# Side-chain changes in a minibinder against a DUF2249 protein

The target was a DUF2249 domain-containing protein from Mycobacteriaceae.

Target sequence: MFMTLFDDPHAIDDTDEFDVRQIPKSQRHPMIFARFDALAAGESFVLVNSHDPIHLREEFARDRPGAYEWRYLEGSQSDRLWRIRIVRITEGDLLGLL

Starting binder: NQSLADLSPAERAERRRAKQERKRRRMMELKGQAMKVQEMMQELYRQGLGSADNPRMQELMKKLTMVLNAMVALAQSQ

Predicted complex (target, then binder):
């Protein structure tokens, strides 16, 4: 059975998704920044959230200026589903942030 | 970009190996940064400047925390 030898093709994880909907609210932003800081230049992940993360976007503009690109992929208030691709543009040298 | 479902088993295996190699390289980079911050903190300590009230020490402690958090996030990524 191909399912045993080769996992269901539709079950293949086609994601660099980071779904925070099940993460306690107070830990979401620190974990999102840690995920971003783990990226090398040119890498990205897709943030999955239940609302438009406007405050997080403001934090990125303040705390990682010029280091990222913010691309809305999906956004529906009625479906409570927002998917944003966050791309690291600059080299991942955290020593230069101070 | 093409869905993973469109790839042959060999192509998926190659993408997985490349991803693991990039992850290993990034981890080594982050470990190097953590070691460098720790060395800088040790140097301040040797100079008698290792107080937690020292702004330079506070900067290094913050930087070390950021690097360690990034390492944890990387280790947990797929």
């Amino acid at each position: 059975m191909f399912m045993t030898l080769f996992d269901d093709p539709h079950a293949i994880d086609d994601t660099d998704e980071f779904d925070v909907r099940q993460i306690p609210k107070s830990q979401r932003h620190p974990m999102i920044f840690a995920r971003f800081d783990a990226l090398a230049a040119g890498e990205s992940f897709v943030l999955v959230n239940s609302h438009d993360p406007i405050h997080l976007r403001e934090e990125f503009a303040r705390d990682r200026p010029g280091a990222y690109e913010w691309r809305y992929l999906e956004g529906s208030q009625s479906d409570r589903l927002w998917r944003i691709r966050i791309v690291r543009i600059t080299e991942g040298d955290l020593l230069g942030l101070l | 970009n093409q869905s993973l479902a469109d790839l042959s088993p060999a192509e998926r295996a190659e993408r997985r190996r490349a991803k693991q190699e990039r992850k290993r390289r990034r981890m080594m980079e982050l470990k190097g940064q953590a070691m460098k911050v720790q060395e800088m903190m040790q140097e301040l300590y040797r100079q008698g400047l290792g107080s937690a009230d020292n702004p330079r020490m506070q900067e290094l402690m913050k930087k070390l925390t950021m690097v360690l958090n990034a390492m944890v996030a990387l280790a947990q990524s797929q």

All structures and changes in binding described here were computed predictions, not measurements.

## Trial 1: p.Ser77Ile

With p.Ser77Ile, the binder was predicted to grip the target more tightly than the starting design did. Ser77, near the binder's C-terminus, had made no steady contact, whereas isoleucine packed against target Arg35, probably using the hydrocarbon stretch of that long side chain. Binder Leu74 also gained contact with target Ala38, while binder Leu4 left target Ile12. The variant became the reference, the best design so far and the basis for further changes.

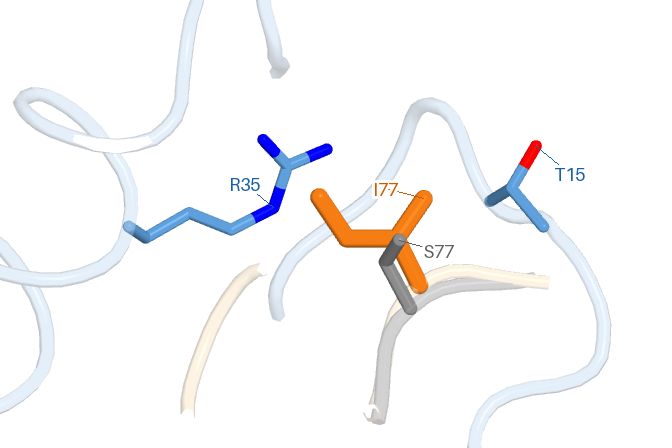
Close-up of p.Ser77Ile near target Thr15 and Arg35, with the old side chain gray, the new one orange and target residues blue. Here and below, any dashes link polar atoms that lie close in one sampled model; the description keeps to bonds found in a majority of the models.

## Trial 2: p.Lys63Phe, p.Met66Gln, p.Asn69Tyr and p.Gln76Tyr

Modelled binding fell sharply after these four changes in the binder's second helix. Lys63 had packed on target Leu95 and hydrogen-bonded to its backbone; phenylalanine, unable to donate that bond, lay against target Leu94, Leu97 and Leu98. Gln66 only grazed target Leu94, where methionine had packed, and neither tyrosine added a firm contact. Binder Arg26 also lost its hold on target Ala38 and Ala40. No single change could be blamed, and the set was discarded.

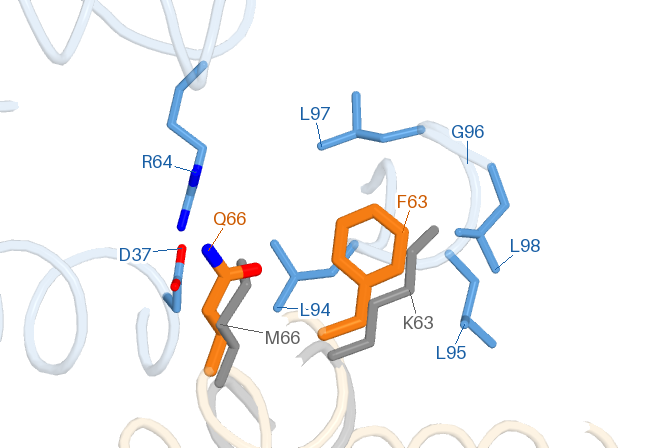
Close-up of p.Lys63Phe and p.Met66Gln with target Leu94, Leu95, Leu97 and Leu98.

## Trial 3: p.Arg26Trp

Under p.Arg26Trp, interaction with the target was predicted to be strongly disfavoured. From the binder's first helix, Arg26 had hydrogen-bonded to the backbone of target Asp37, Ala38 and Leu39, where a helix runs into a loop, and to that of Gly92. Arginine's guanidinium group can donate to several carbonyl oxygens at once, which tryptophan's rigid ring cannot. That loss may explain why the variant had no reliable placement on the target. Arginine was retained.

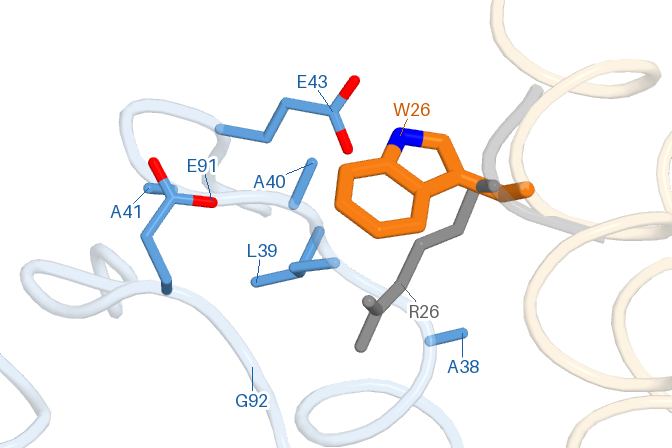
Close-up of p.Arg26Trp on the earlier design's pose, with target Ala38, Leu39, Ala40 and Gly92.

## Trial 4: p.Ser3Arg

Applied to the reference, p.Ser3Arg was predicted to be roughly neutral for binding. The pose shifted, but neither serine nor arginine at this position in the binder's N-terminal loop touched the target steadily. The added charge apparently found no partner, and the reference stood.

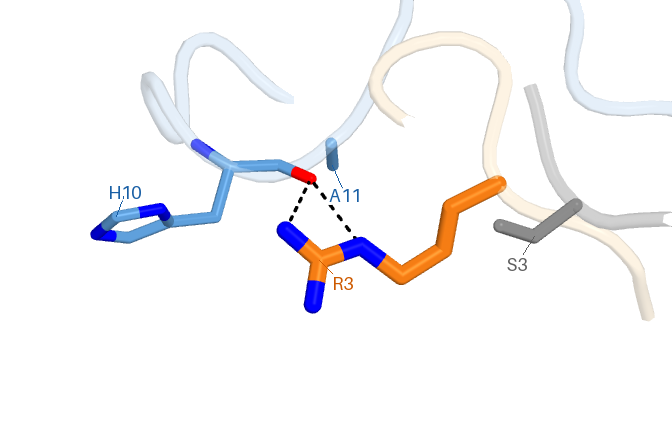
Close-up of p.Ser3Arg with target His10 and Ala11.

## Trial 5: p.Leu30Ser, p.Gln33Met, p.Lys36Val and p.Met66Glu

According to the model, these changes greatly decreased binding. In the binder's first helix, Leu30 had only brushed target Asp37, but Gln33 had hydrogen-bonded to the backbone of target Gly92 and Leu94, and Lys36 had packed on target Leu95. Methionine could not replace those bonds, valine had less reach, and Glu66 introduced a charge where the binder had met target Leu94. Any of these might have contributed, but no dependable pose emerged, and none was kept.

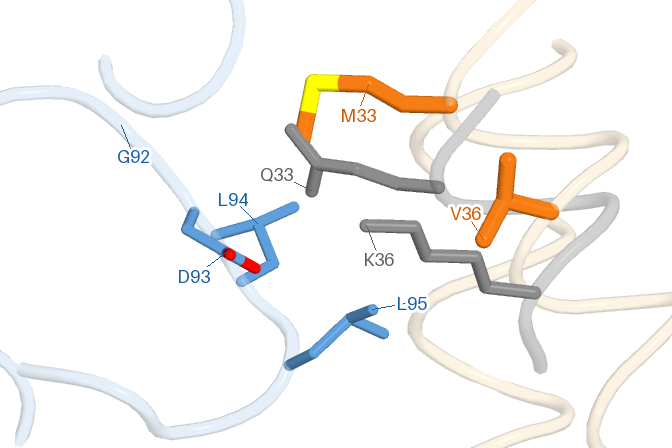
Close-up of p.Gln33Met and p.Lys36Val on the earlier design's pose, with target Gly92, Asp93, Leu94 and Leu95.

## Trial 6: p.Asn69Pro, p.Ala73Gly, p.Leu74Phe and p.Ile77Met

Against the reference, this variant lost heavily on predicted affinity. Binder Ala73, Leu74 and Ile77 had rested on Ala34, Ala38 and Arg35 of a target helix, with Asn69 at the margin. Proline and glycine both tend to destabilise helices and may have unsettled this part of the binder. With no trustworthy pose, their effects could not be separated from the other two changes, and all were dropped.

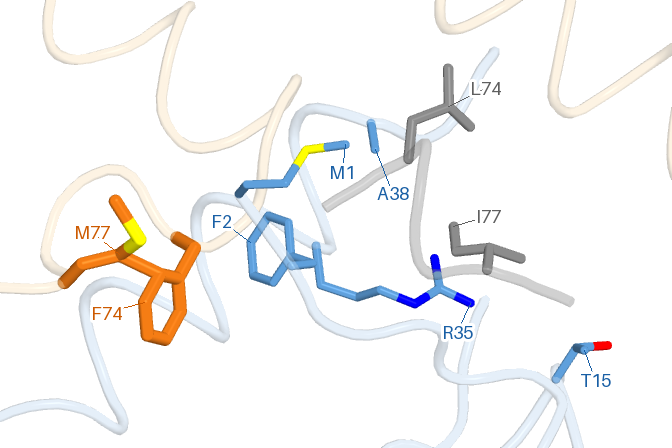
Close-up of p.Ile77Met and p.Leu74Phe on the earlier design's pose, with target Arg35 and Ala38.

## Trial 7: p.Arg26Leu

Once p.Arg26Leu was made, the binder was expected to hold the target far more loosely. It adopted a different pose, with Leu26 against target Ala38 and Leu95. Like tryptophan, leucine could not reproduce arginine's hydrogen bonds, and nonpolar packing seemed a poor substitute. The change was rejected.

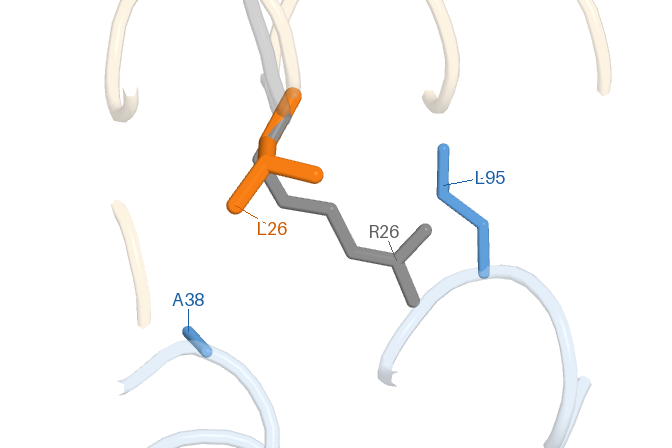
Close-up of p.Arg26Leu with target Ala38 and Leu95.

## Trial 8: p.Leu30Met, p.Gln33Lys, p.Lys36Glu and p.Lys63Glu

Computed binding moved steeply downward after these changes. Binder Gln33, Lys36 and Lys63 had all contacted target Leu95, while Leu30 had contributed little. Reversing both lysines' charges may have been unfavourable near target Asp93 and the backbone carbonyls around it. No convincing pose was available to test that idea, and the reference remained.

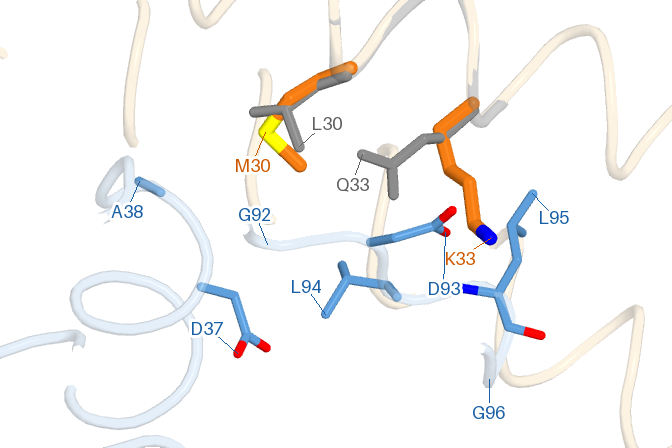
Close-up of p.Gln33Lys and p.Leu30Met on the earlier design's pose, with target Asp37, Asp93, Leu94 and Leu95.

## Trial 9: p.Lys36Thr, p.Val37Leu, p.Lys63Asn and p.Ile77Ser

In this variant, the modelled interaction was strongly disfavoured. Binder positions 36 and 37 still packed on target Leu95, but the shorter Asn63 lost lysine's bond to that residue's backbone, and Ser77 gave up the contact with target Arg35. The pose shifted, and binder Arg26 and Gln33 both lost their bonds to target Gly92. Undoing the first trial's change probably accounted for part of the decline. The variant was set aside.

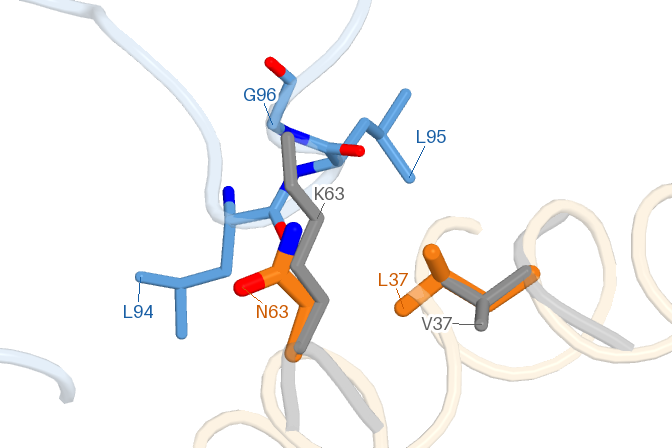
Close-up of p.Lys63Asn and p.Val37Leu with target Leu94 and Leu95.

## Trial 10: p.Lys19Arg, p.Leu74Val, p.Gln76Asn and p.Ile77Ala

Together, these changes were predicted to be highly detrimental to binding. Binder Lys19, in the first helix, had hydrogen-bonded to target Thr15, while Gln76 had no steady partner. Shortening Leu74 and Ile77 plausibly withdrew their packing on target Ala38 and Arg35. The variant could not be placed with confidence, so the cause stayed uncertain and the reference was kept.

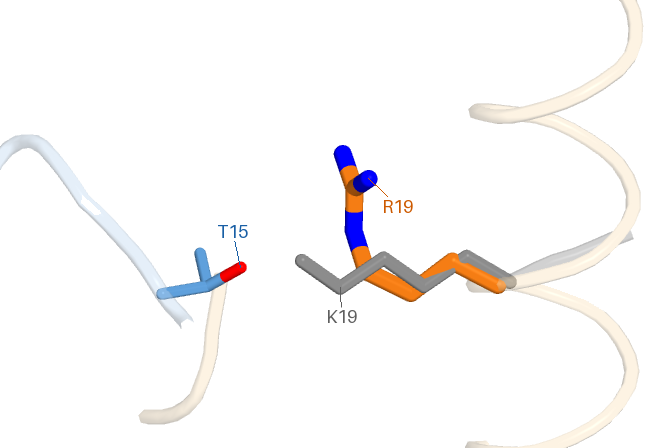
Close-up of p.Lys19Arg on the earlier design's pose, with target Thr15.

## Trial 11: p.Gln2Arg, p.Arg15His, p.Gln42Ala and p.Glu59Met

The model indicated that these changes increased binding. None of the four original residues had touched the target steadily. Binder Arg2 now packed on target Ile12 and formed backbone-to-backbone hydrogen bonds with Ala11 and Asp13 in the same loop. His15, in the binder's first helix, packed on target Ile12 and Asp14 and hydrogen-bonded to the latter. Met59, in the second, gave target Leu98 a nonpolar partner, while Ala42 made no steady contact.

Binder Asn1 also bonded to the backbone of target Pro9, and binder Leu4 and Leu7 settled on target Ile12, although Arg26 stopped packing on target Ala38. The interface had spread along the target's N-terminal loop, a plausible source of the gain, though no single change could be credited. This variant became the reference.

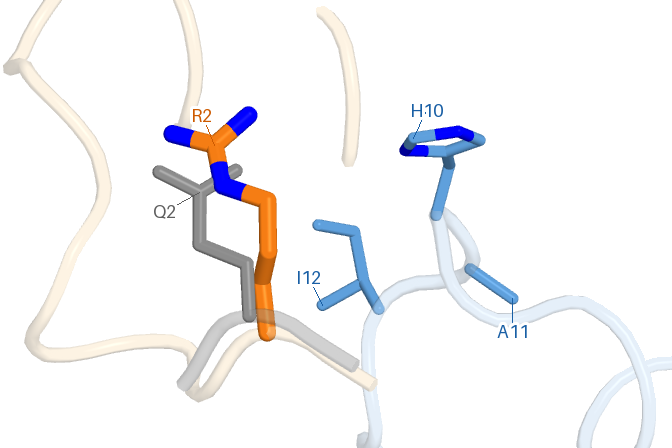
Close-up of p.Gln2Arg with target His10, Ala11 and Ile12.

## Trial 12: p.Lys19Arg, p.Leu60Phe, p.Ala73Ile and p.Ile77Tyr

This variant fell far behind the new reference in predicted affinity. Binder Arg19 still packed on target Asp14 but lacked the salt bridge lysine had made there, and position 60 remained out of contact. Ile73 reached target Arg35 as well as Ala34, and Tyr77 reached Phe18 as well as Arg35. Meanwhile, binder Asn1, Arg2 and Leu7 lost contacts with target Pro9, Ala11 and Ile12, respectively. These losses seemed to outweigh the added packing, and the set was discarded.

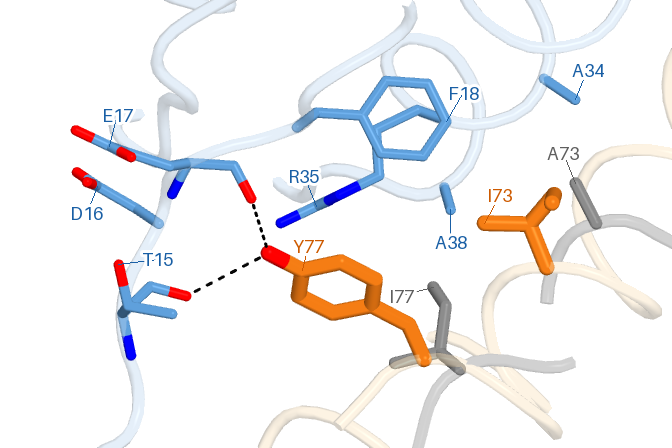
Close-up of p.Ala73Ile and p.Ile77Tyr with target Phe18, Ala34 and Arg35.

## Trial 13: p.Asn1Ser, p.Ser3Arg, p.Lys63Asn and p.Met66Asn

With these changes, the binder was predicted to grip about as tightly as the reference, which stayed in place. Binder Ser1 kept the backbone bond to target Pro9 and added packing on Asp13, while Arg3 again found no partner. The two new asparagines barely reached the target, giving up Lys63's backbone bond to target Leu94, its packing on Leu98, and Met66's packing on Leu94. Binder Gln33 also left target Leu95. The contacts did not readily explain the tie, which suggested that Lys63 and Met66 were replaceable in this setting.

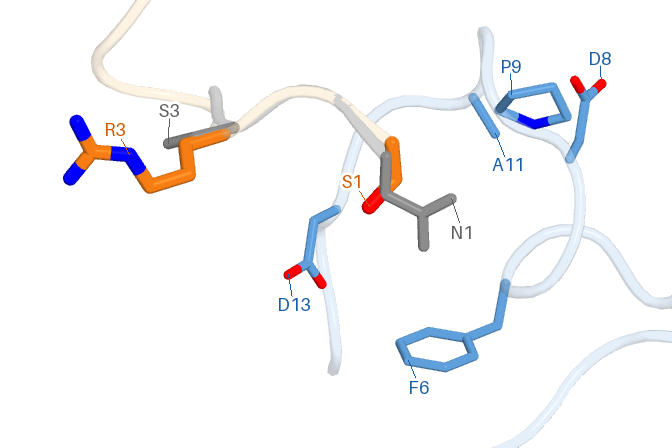
Close-up of p.Asn1Ser and p.Ser3Arg with target Pro9, Ala11 and Asp13.

## Trial 14: p.Asn1Asp, p.Leu7Tyr, p.Met40Leu and p.Gln78Leu

Predicted binding moved downward after these changes. Binder Asp1 lost the bond to target Pro9, Tyr7 lost leucine's packing on target Ile12, and the unchanged Arg2 released the same loop. Neither new leucine made steady contact. An acidic residue may have been repelled by this aspartate-rich loop, or tyrosine may have fitted poorly. None of the changes was carried forward.

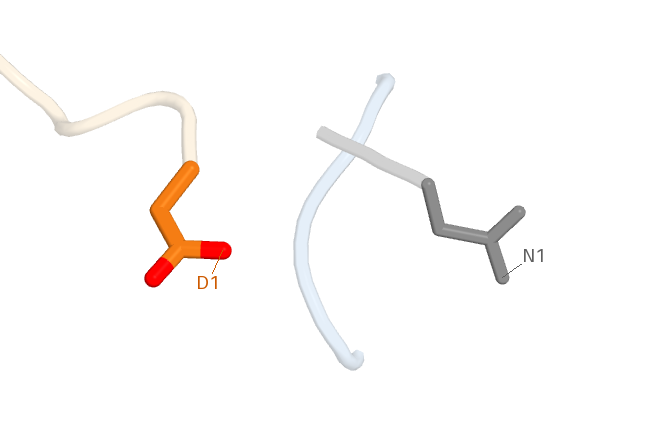
Close-up of p.Asn1Asp, with no target residue near enough to be drawn.

## Trial 15: p.Arg26Ser

Under p.Arg26Ser, the computed interaction was strongly disfavoured, and no reliable pose was found. Serine can donate a hydrogen bond, but was probably too short to reach the backbone of target Asp37, Ala38 and Leu39. Aromatic, aliphatic and small polar replacements had now all fared badly, so the binder kept Arg26, despite the like charge of nearby target Arg88.

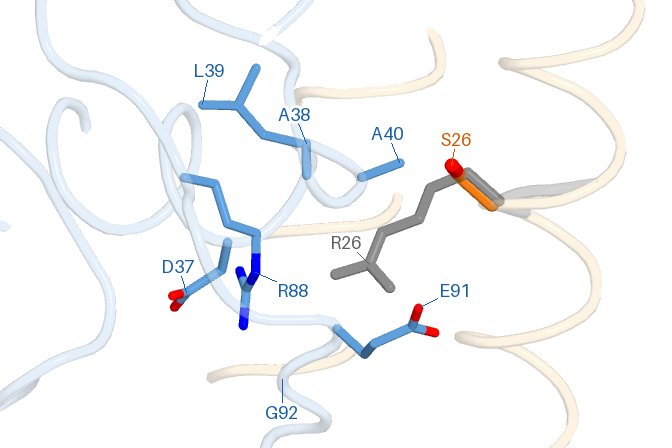
Close-up of p.Arg26Ser on the earlier design's pose, with target Asp37, Ala38, Leu39 and Arg88.

## Trial 16: p.Leu30Phe

The p.Leu30Phe change was predicted to be detrimental to binding. Leucine had only skimmed target Asp37, whereas phenylalanine packed on target Ala38. However, binder Asn1 and Arg2 lost contacts with target Pro9, Ala11 and Ile12. The larger ring may have nudged the binder enough to loosen that distant loop, and leucine was retained.

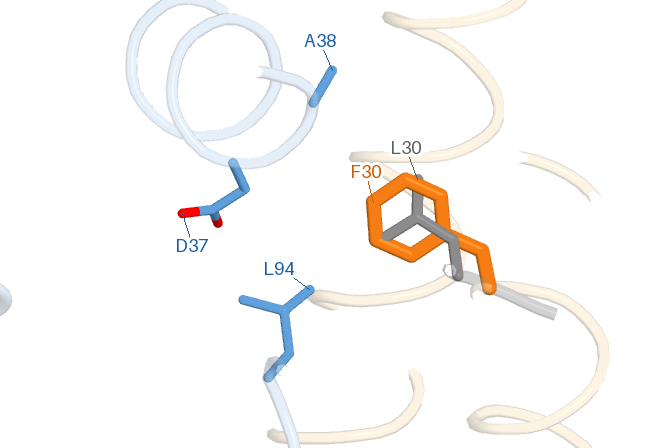
Close-up of p.Leu30Phe with target Asp37, Ala38 and Leu94.

## The final design

The best design came from trial 11 and carried p.Gln2Arg, p.Arg15His, p.Gln42Ala, p.Glu59Met and p.Ser77Ile. It was predicted to bind far better than the starting design, with a confidently modelled interface.

Final binder: NRSLADLSPAERAEHRRAKQERKRRRMMELKGQAMKVQEMMAELYRQGLGSADNPRMQMLMKKLTMVLNAMVALAQIQ

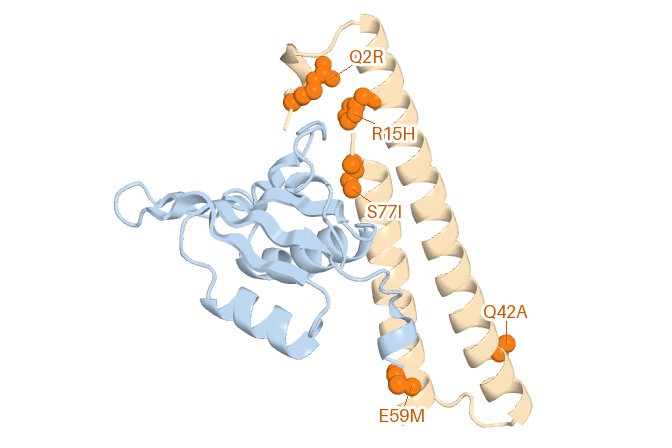
The whole final complex, with the target pale blue, the binder pale orange and side chains that differ from the start as orange spheres.

## What the predictions favoured

The clearest preference was for arginine at binder position 26, a long hydrogen-bond donor facing the backbone of target Asp37 to Leu39. Along the same target helix, the predictions favoured nonpolar packing: binder Ala73 on Ala34, Leu74 on Ala38 and, best supported, Ile77 on Arg35.

At the target's N-terminal loop, the favoured design paired backbones through binder residues 1 and 2, surrounded target Ile12 with Arg2, Leu4, Leu7 and His15, and met target Asp14 with His15 and Lys19. Binder Arg22 added a salt bridge to target Glu43. The target's leucine-rich C-terminus took a backbone hydrogen bond from binder Gln33 and hydrocarbon packing from Lys36, Val37, Met59 and Val67. These preferences rested on modelled contacts and grouped changes, and positions 3, 63 and 66 showed some tolerance.

The predictions argued against replacing Arg26 or placing phenylalanine at position 30. Less certainly, they discouraged helix-breaking residues in the second helix, shorter side chains at 74 and 77, and new acidic residues near the target's terminal segments. Extra packing did not improve predicted binding when it came with the loss of hydrogen bonds to the target's backbone.